# Reshaping a nanobody against a bacterial BrnT family toxin

The nanobody covered a patch of a bacterial BrnT family toxin where a helix rich in aromatic side chains met a hydrophobic strand, acidic residues and loops with exposed backbone.

Target sequence: MATWDEAKRRRNIKDHGLDFAGCEAIWDNFTITREDIRHAYGEKRLVTFGILEGDAVVMVHTERRAGPHIISLRKAEKHEARYYFKVAKDYFK

Starting nanobody: QLQLVESGGGLVQAGGSMRLSCAASRNIRDYIIGWHRQAPGKQRELVAKIWIPLTAYADSVKGRFTISRDNTKNTVYLQMNSLKVEDTAVYYCAAWQTNSTIVYWGQGTQVTVSS

With each chain numbered sequentially, the nanobody's first binding loop, CDR1, lay mainly against target Glu53 and Gly54. CDR2 covered the helix around target Phe85 and reached Phe92, while CDR3 followed the target from Trp27 to Phe30.

Every structure and outcome here came from computation, not from an assay. Each candidate was made from, and compared with, the parent sequence, meaning the best design up to that point.

## R29Y/I32F

In CDR1, Arg29 rested against target Glu53 and Ile32 against target Phe92. Both became aromatic. The R29Y/I32F variant showed greatly reduced predicted binding and was dropped. It could not be placed reliably on the target, so no contacts explained the loss, though either ring may have been too bulky.

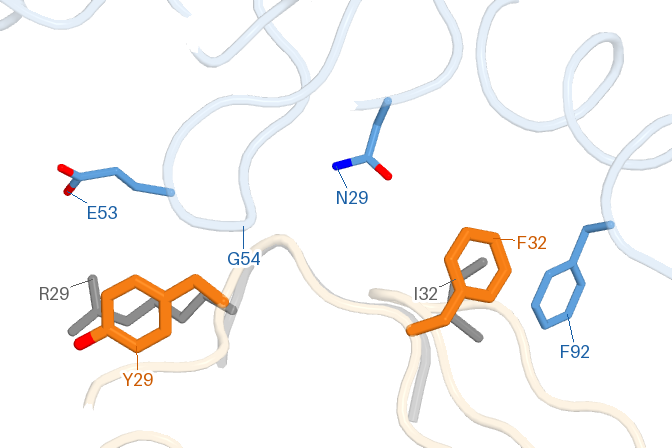
R29Y/I32F near target Asn29, Glu53, Gly54 and Phe92, with old side chains gray, new ones orange and target residues blue. Each close-up shows one of several predicted models, with close polar atoms joined by dashes; the text goes by what most predictions agree on, which may be fewer bonds.

## P53I

Pro53 in CDR2 touched target Phe85. With isoleucine there, the binder was predicted to bind more strongly, and it became the parent sequence. Ile53 met the same ring, so the gain probably reflected a closer hydrophobic fit or a backbone freed from proline's constraint.

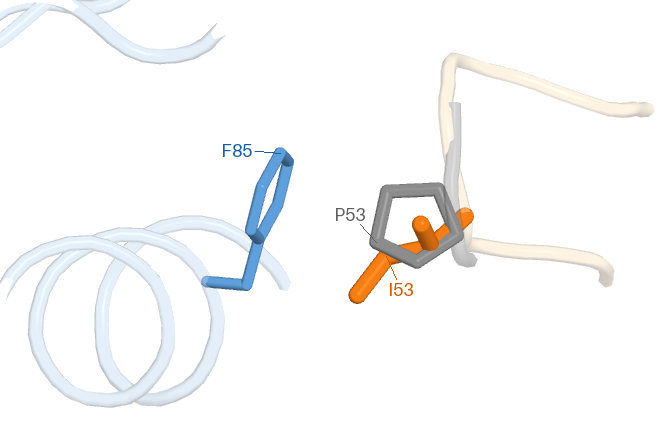
P53I beside target Phe85.

## A56D

This swap put a negative charge at CDR2's Ala56, which only grazed target Phe92. A56D was expected to leave binding about as it was, and was not kept. Asp56 stayed just as peripheral, perhaps leaving its charge in water.

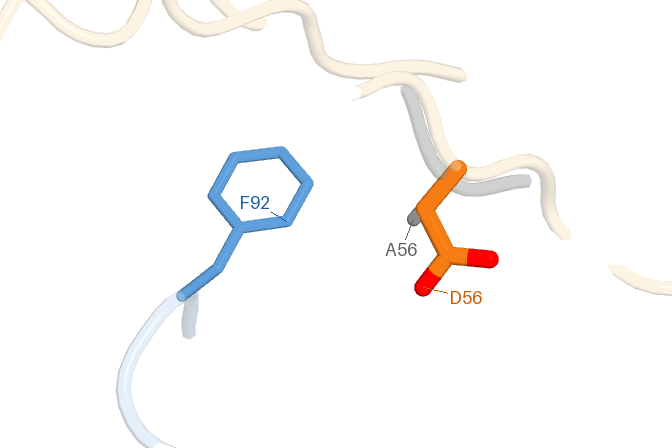
A56D beside target Phe92.

## T98R

Thr98 in CDR3 hydrogen-bonded to the backbone of target Phe30 and, through its own backbone, to target Asn29. The T98R variant showed far weaker modelled binding, so threonine stayed. No reliable bound arrangement emerged. One possibility was that arginine's large, charged tip could not fit so near the target's backbone.

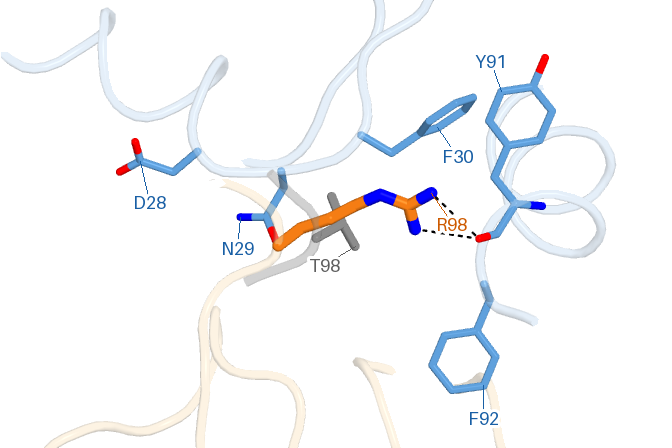
T98R among target Asp28, Asn29, Phe30, Tyr91 and Phe92.

## D30S/I52P/T55V/N99R

The binder's Asp30 lay along target Ile51 to Glu53 and bonded to Asn29 and the Glu53 and Gly54 backbone. Its Ile52 touched target Ile51, Gly54 and Phe85, its Thr55 skimmed target Phe92, and its Asn99 bonded to the target backbone from Trp27 to Asn29.

This candidate was predicted to bind far more weakly and was discarded. Ser30 kept only the bonds to target Glu53 and Gly54, Pro52 lost target Phe85, and Arg99 lost the bonds to target Trp27 and Asn29. Proline may also have distorted CDR2, but no swap could be singled out.

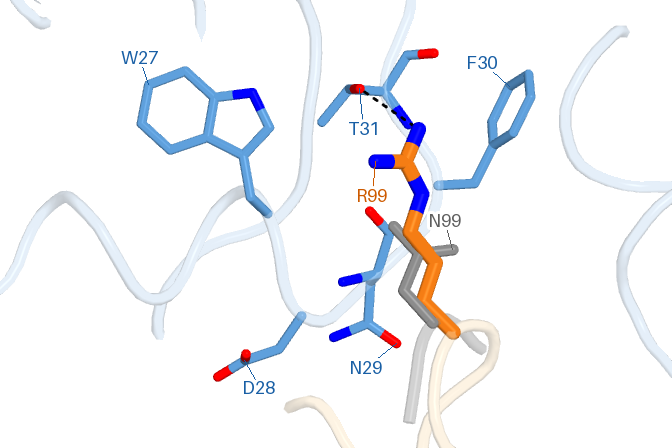
N99R along the target from Trp27 to Thr31.

## I52N

Here CDR2's Ile52, nestled against target Ile51, Gly54 and Phe85, became polar. I52N was expected to weaken binding and was rejected. Asn52 still touched both hydrophobic residues and bonded to the Gly54 backbone, while the binder's Trp51 lost target Tyr84. The new bond probably did not repay the cost of pulling an amide out of water into greasy surroundings.

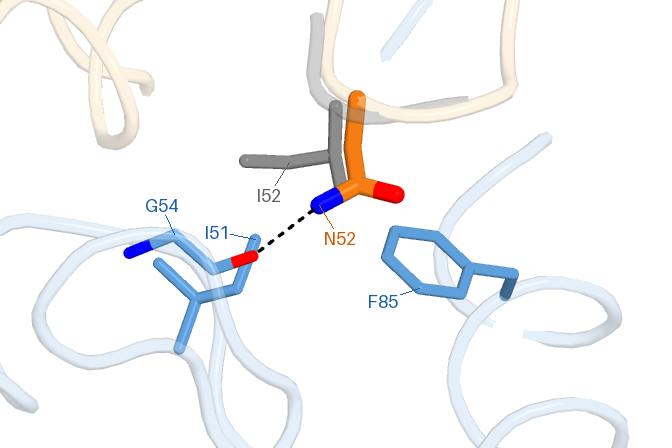
I52N against target Ile51, Gly54 and Phe85.

## I32T/T55S/Q97R/T98L

The binder's Ile32 touched target Phe92, which its Thr55 only brushed. In CDR3, Gln97 lay against target Asp28 and Asn29, and Thr98 bonded to target Asn29 and Phe30. The combined variant showed sharply reduced computed binding and was set aside.

Arg97 formed a salt bridge with target Asp28, and Leu98 traded threonine's hydrogen bonds for packing and a backbone bond to that same aspartate. Thr32, however, nearly lost target Phe92. Such losses may have outweighed the gains, though the swaps' effects could not be separated.

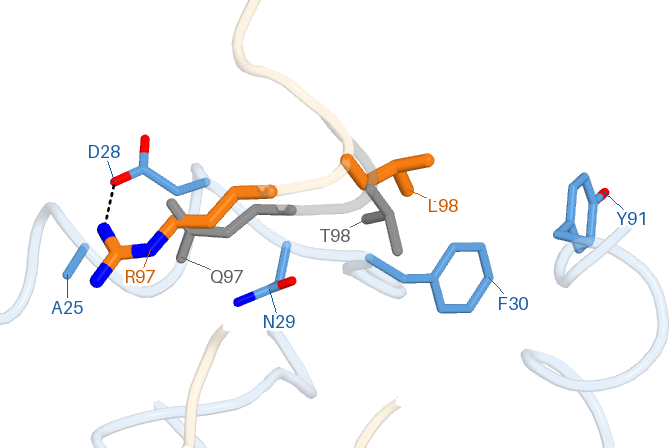
Q97R/T98L near target Ala25, Asp28, Asn29, Phe30 and Tyr91.

## R29S

CDR1's Arg29, which leaned on target Glu53, was shortened to serine. This binder was predicted to bind about as strongly as the parent sequence, which was retained. Ser29 bonded to the backbone of target Gly54, and the binder's Lys49 reached target Lys93. Either arginine contributed little or the new contacts compensated.

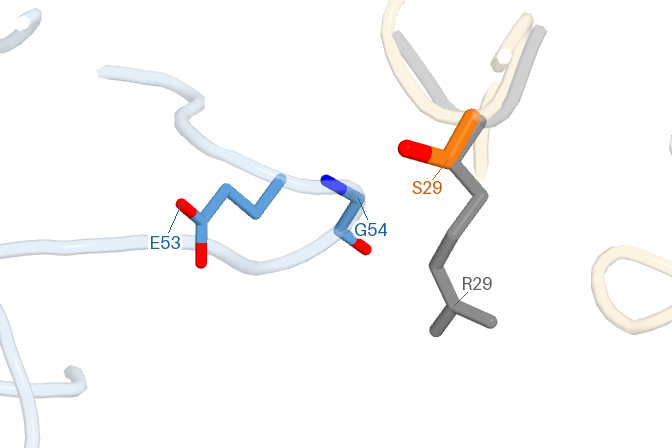
R29S beside target Glu53 and Gly54.

## Q97L/S100R

In CDR3, Gln97 touched target Asp28 and Asn29, while Ser100 scarcely reached Asp28. Q97L/S100R was expected to improve binding, and both swaps entered the parent sequence. Leu97 kept glutamine's partners, Arg100 formed a salt bridge with target Asp28, and the binder's Thr98 settled against target Asn29. Pairing opposite charges was a plausible source of the gain, although neither swap was tested alone.

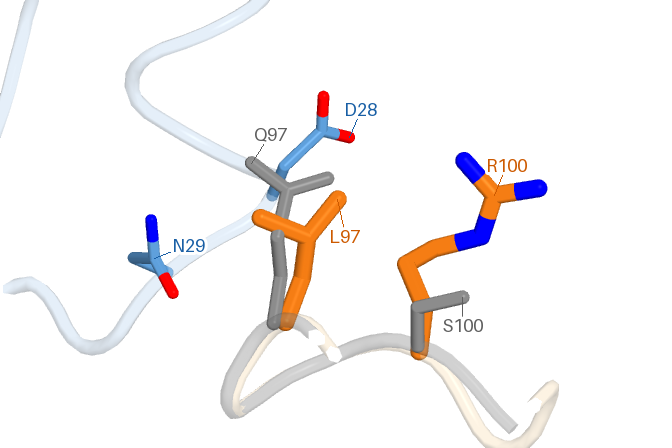
Q97L/S100R beside target Asp28 and Asn29.

## I53W/L54W

CDR2's Ile53 and Leu54 both touched target Phe85, and the leucine also met target Phe92. The double tryptophan variant showed much poorer predicted binding and was dropped. The rings kept those partners and Trp54 added target Lys89, so the contacts did not explain the decline. The helix surface may have accommodated so much bulk only with strain.

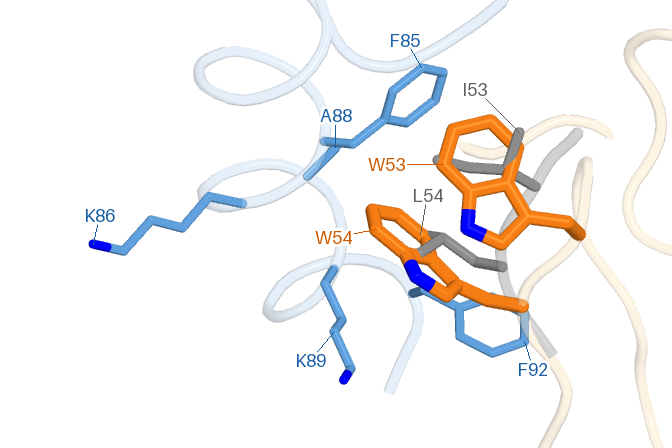
I53W/L54W against target Phe85, Lys86, Ala88, Lys89 and Phe92.

## D30I/I50L/I52L/I53M

CDR1's Asp30 bonded to the backbone of target Glu53 and Gly54. In CDR2, Ile50 grazed target Phe92, Ile52 touched target Ile51, Gly54 and Phe85, and Ile53 shared that last ring. This candidate was modelled as binding far more weakly and was not kept.

Ile30 lost the bonds to Glu53 and Gly54, while Leu52 and Met53 still reached target Phe85 and the binder's Leu54 slipped off it. Leaving polar backbone groups without a partner was a likely cost, though the reshaped CDR2 could also have contributed.

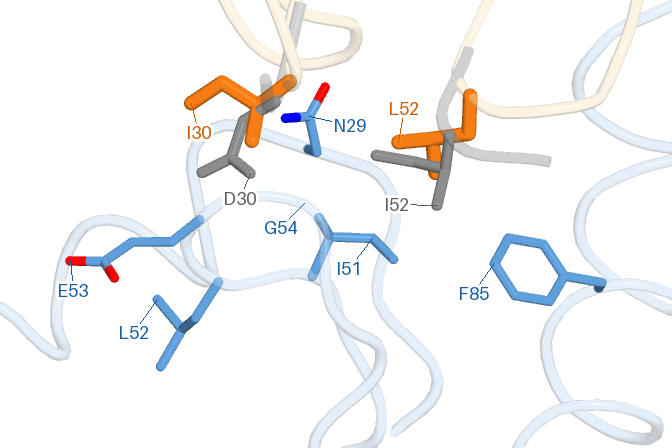
D30I/I52L near target Asn29, Ile51 to Gly54, and Phe85.

## K49W/N99A

CDR2's Lys49 lay against target Phe92 and bonded to its backbone and that of Lys93. CDR3's Asn99 bonded along target Trp27 to Asn29. K49W/N99A was expected to weaken binding, so the parent sequence stood.

Both new residues still touched the target, and Ala99 kept its backbone bond to target Asp28, but the side-chain hydrogen bonds at both positions vanished. The binder's Ile32 also lost target Phe92. New bonds to target Asn29 from elsewhere apparently fell short of compensating.

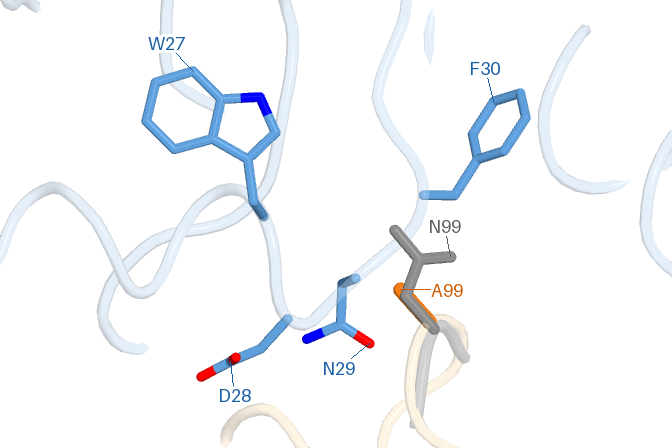
N99A beside target Trp27, Asp28, Asn29 and Phe30.

## D30S/I32V/I52V/T98M

Three binder residues shrank: Asp30 by target Glu53 and Gly54, Ile32 on target Phe92, and Ile52 on target Ile51, Gly54 and Phe85. The binder's Thr98, bonded to target Asn29 and Phe30, grew longer. The variant showed improved predicted binding and became the parent sequence.

Ser30 preserved aspartate's hydrogen bonds, and both valines kept their hydrophobic partners. Met98 lost the bond to target Phe30 but lay against Asn29, Phe30 and Phe92 and gained a backbone bond to Asp28. Removing a negative charge beside target Glu53 may have helped, as may the new packing, but the credit belonged to the set.

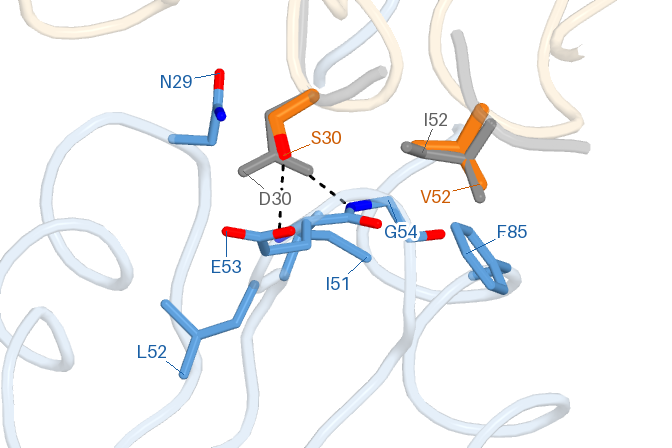
D30S/I52V near target Asn29, Ile51 to Gly54, and Phe85.

## T55V

CDR2's Thr55, at the fringe of target Phe92, exchanged its hydroxyl for a methyl group. This binder was predicted to bind about as well as the parent sequence and was not adopted. Val55 hardly reached the ring either, so its added hydrophobicity probably went unused.

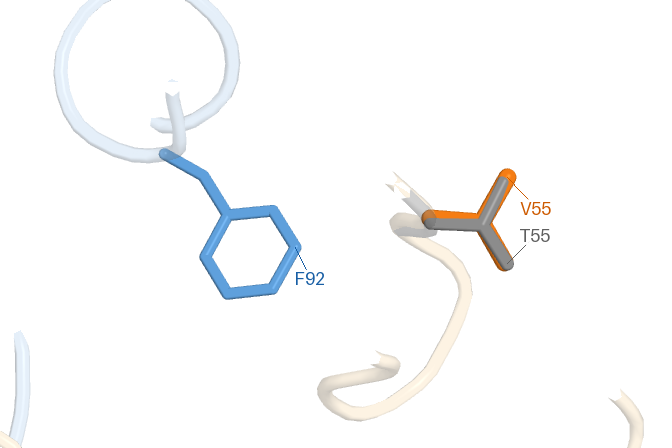
T55V beside target Phe92.

## I28V/A56D

CDR1's Ile28 had no lasting contact with the target, while CDR2's Ala56 now rested on target Phe92. I28V/A56D was expected to make little difference to binding, and neither swap was kept. Val28 stayed out of contact and Asp56 still touched the ring, suggesting a tolerant edge of the interface.

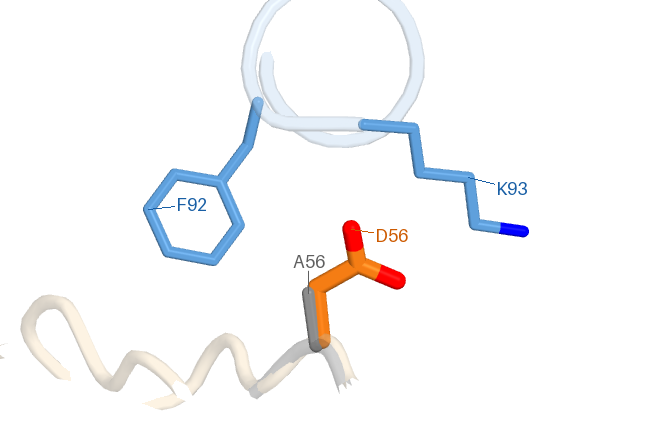
A56D near target Phe92 and Lys93.

## W51Y

CDR2's Trp51 spanned target Asn29, Ile51, Tyr84 and Phe92. The W51Y variant showed essentially unchanged computed binding, and tryptophan stayed. Tyr51 kept target Asn29 and Phe92, lost Ile51 and hydrogen-bonded to Tyr84. That bond may have offset the smaller ring's reduced packing.

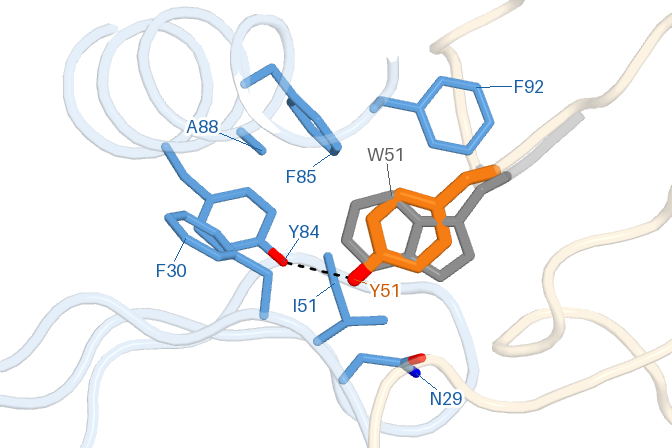
W51Y among target Asn29, Phe30, Ile51, Tyr84, Phe85, Ala88 and Phe92.

## N27R/L54I/L97T/R100K

CDR1's Asn27 had no regular partner, and CDR2's Leu54 touched target Phe85, Ala88, Lys89 and Phe92. In CDR3, Leu97 leaned on target Asp28 while Arg100 paired with its charge. This candidate was predicted to bind much more weakly and was discarded.

Ile54 and Thr97 kept their partners, but Lys100 let go of the target. The binder's Arg27 and Arg29 gained salt bridges to target Glu53 and Asp55, respectively. The lost Asp28 bridge may have mattered more than these, though any of the swaps could have hurt.

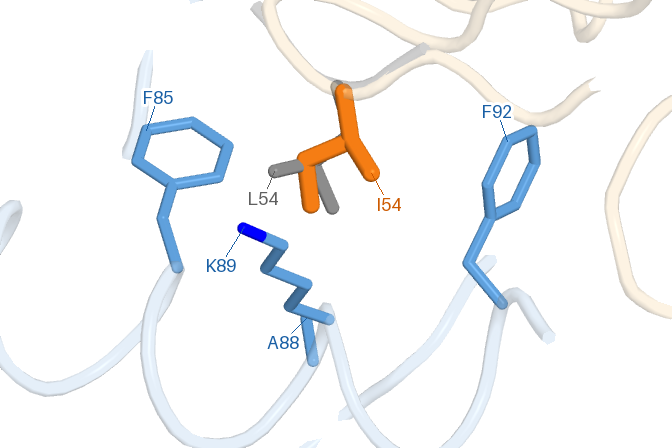
L54I against target Phe85, Ala88, Lys89 and Phe92.

## M98Q

CDR3's Met98, lying against target Asn29, Phe30 and Phe92, became a polar residue of similar length. M98Q was expected to leave binding much the same, so methionine remained. Gln98 kept its backbone bonds to target Asp28 and Asn29 and replaced the aromatic packing with a bond to the Phe30 backbone, apparently an even trade.

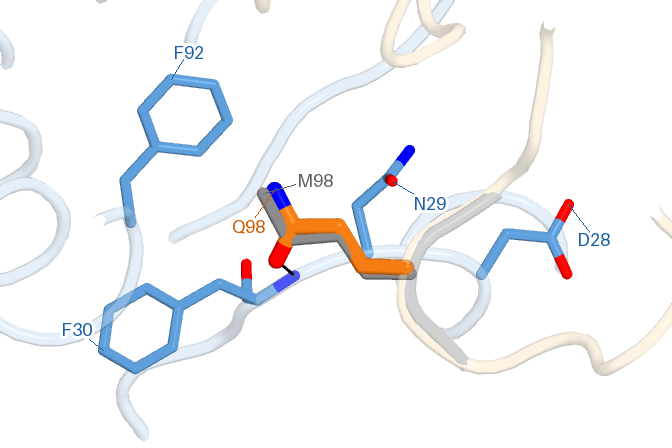
M98Q among target Asp28, Asn29, Phe30 and Phe92.

## S30L

CDR1's Ser30 hydrogen-bonded to the backbone of target Glu53 and Gly54. The S30L variant showed greatly reduced predicted binding and was rejected. Leu30 lay against target Ile51, Leu52 and Glu53 but could not make those bonds. This lone swap echoed the candidate containing D30I, suggesting that the site needed a small polar group more than extra hydrophobic contact.

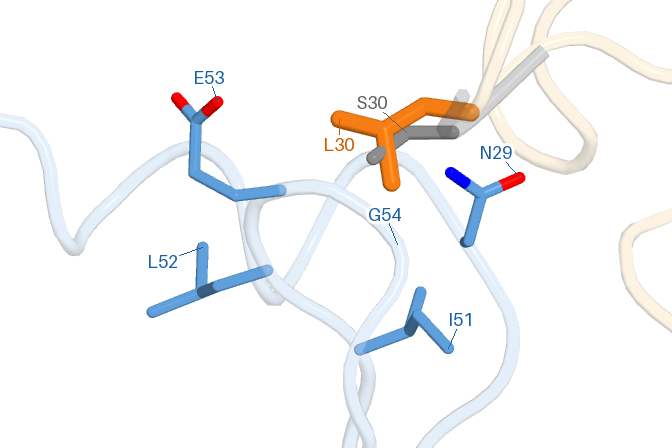
S30L beside target Asn29, Ile51, Leu52, Glu53 and Gly54.

## The best design

The best design carried D30S/I32V/I52V/P53I/Q97L/T98M/S100R. It was predicted to bind far better than the starting nanobody, and its interface was modelled with confidence.

Its sequence: QLQLVESGGGLVQAGGSMRLSCAASRNIRSYVIGWHRQAPGKQRELVAKIWVILTAYADSVKGRFTISRDNTKNTVYLQMNSLKVEDTAVYYCAAWLMNRTIVYWGQGTQVTVSS

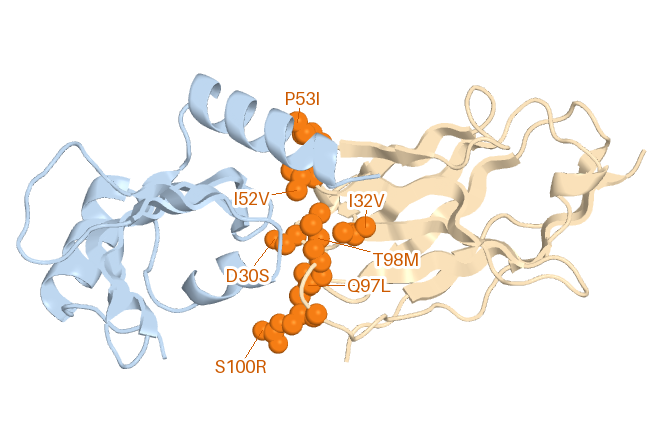
The whole complex, with the target pale blue, the binder pale orange and side chains that differ from the start as orange spheres.

## What this target wanted from a binder

On the target's hydrophobic patch of Ile51, Phe85 and Phe92, the predictions favored moderately sized aliphatic side chains: valine or isoleucine at binder positions 32 and 52, isoleucine at 53 and leucine at 54. Either tryptophan or tyrosine served at binder position 51.

Along the target's exposed backbone, they favored hydrogen-bonding partners, most clearly a small polar residue such as serine at binder position 30. The binder's Lys49 and Asn99 also appeared worth keeping, as did its Arg100 opposite target Asp28, though that evidence came from combined swaps. Binder position 98 accepted uncharged threonine, methionine or glutamine, while the swaps at 55 and 56 offered no evident gain.

The predictions argued against a hydrophobic residue at binder position 30, asparagine at 52, arginine at 98, and paired aromatics at 29 and 32 or at 53 and 54. Overall, they favored preserving the hydrogen bonds to the target's backbone and fitting compact hydrophobic side chains around them.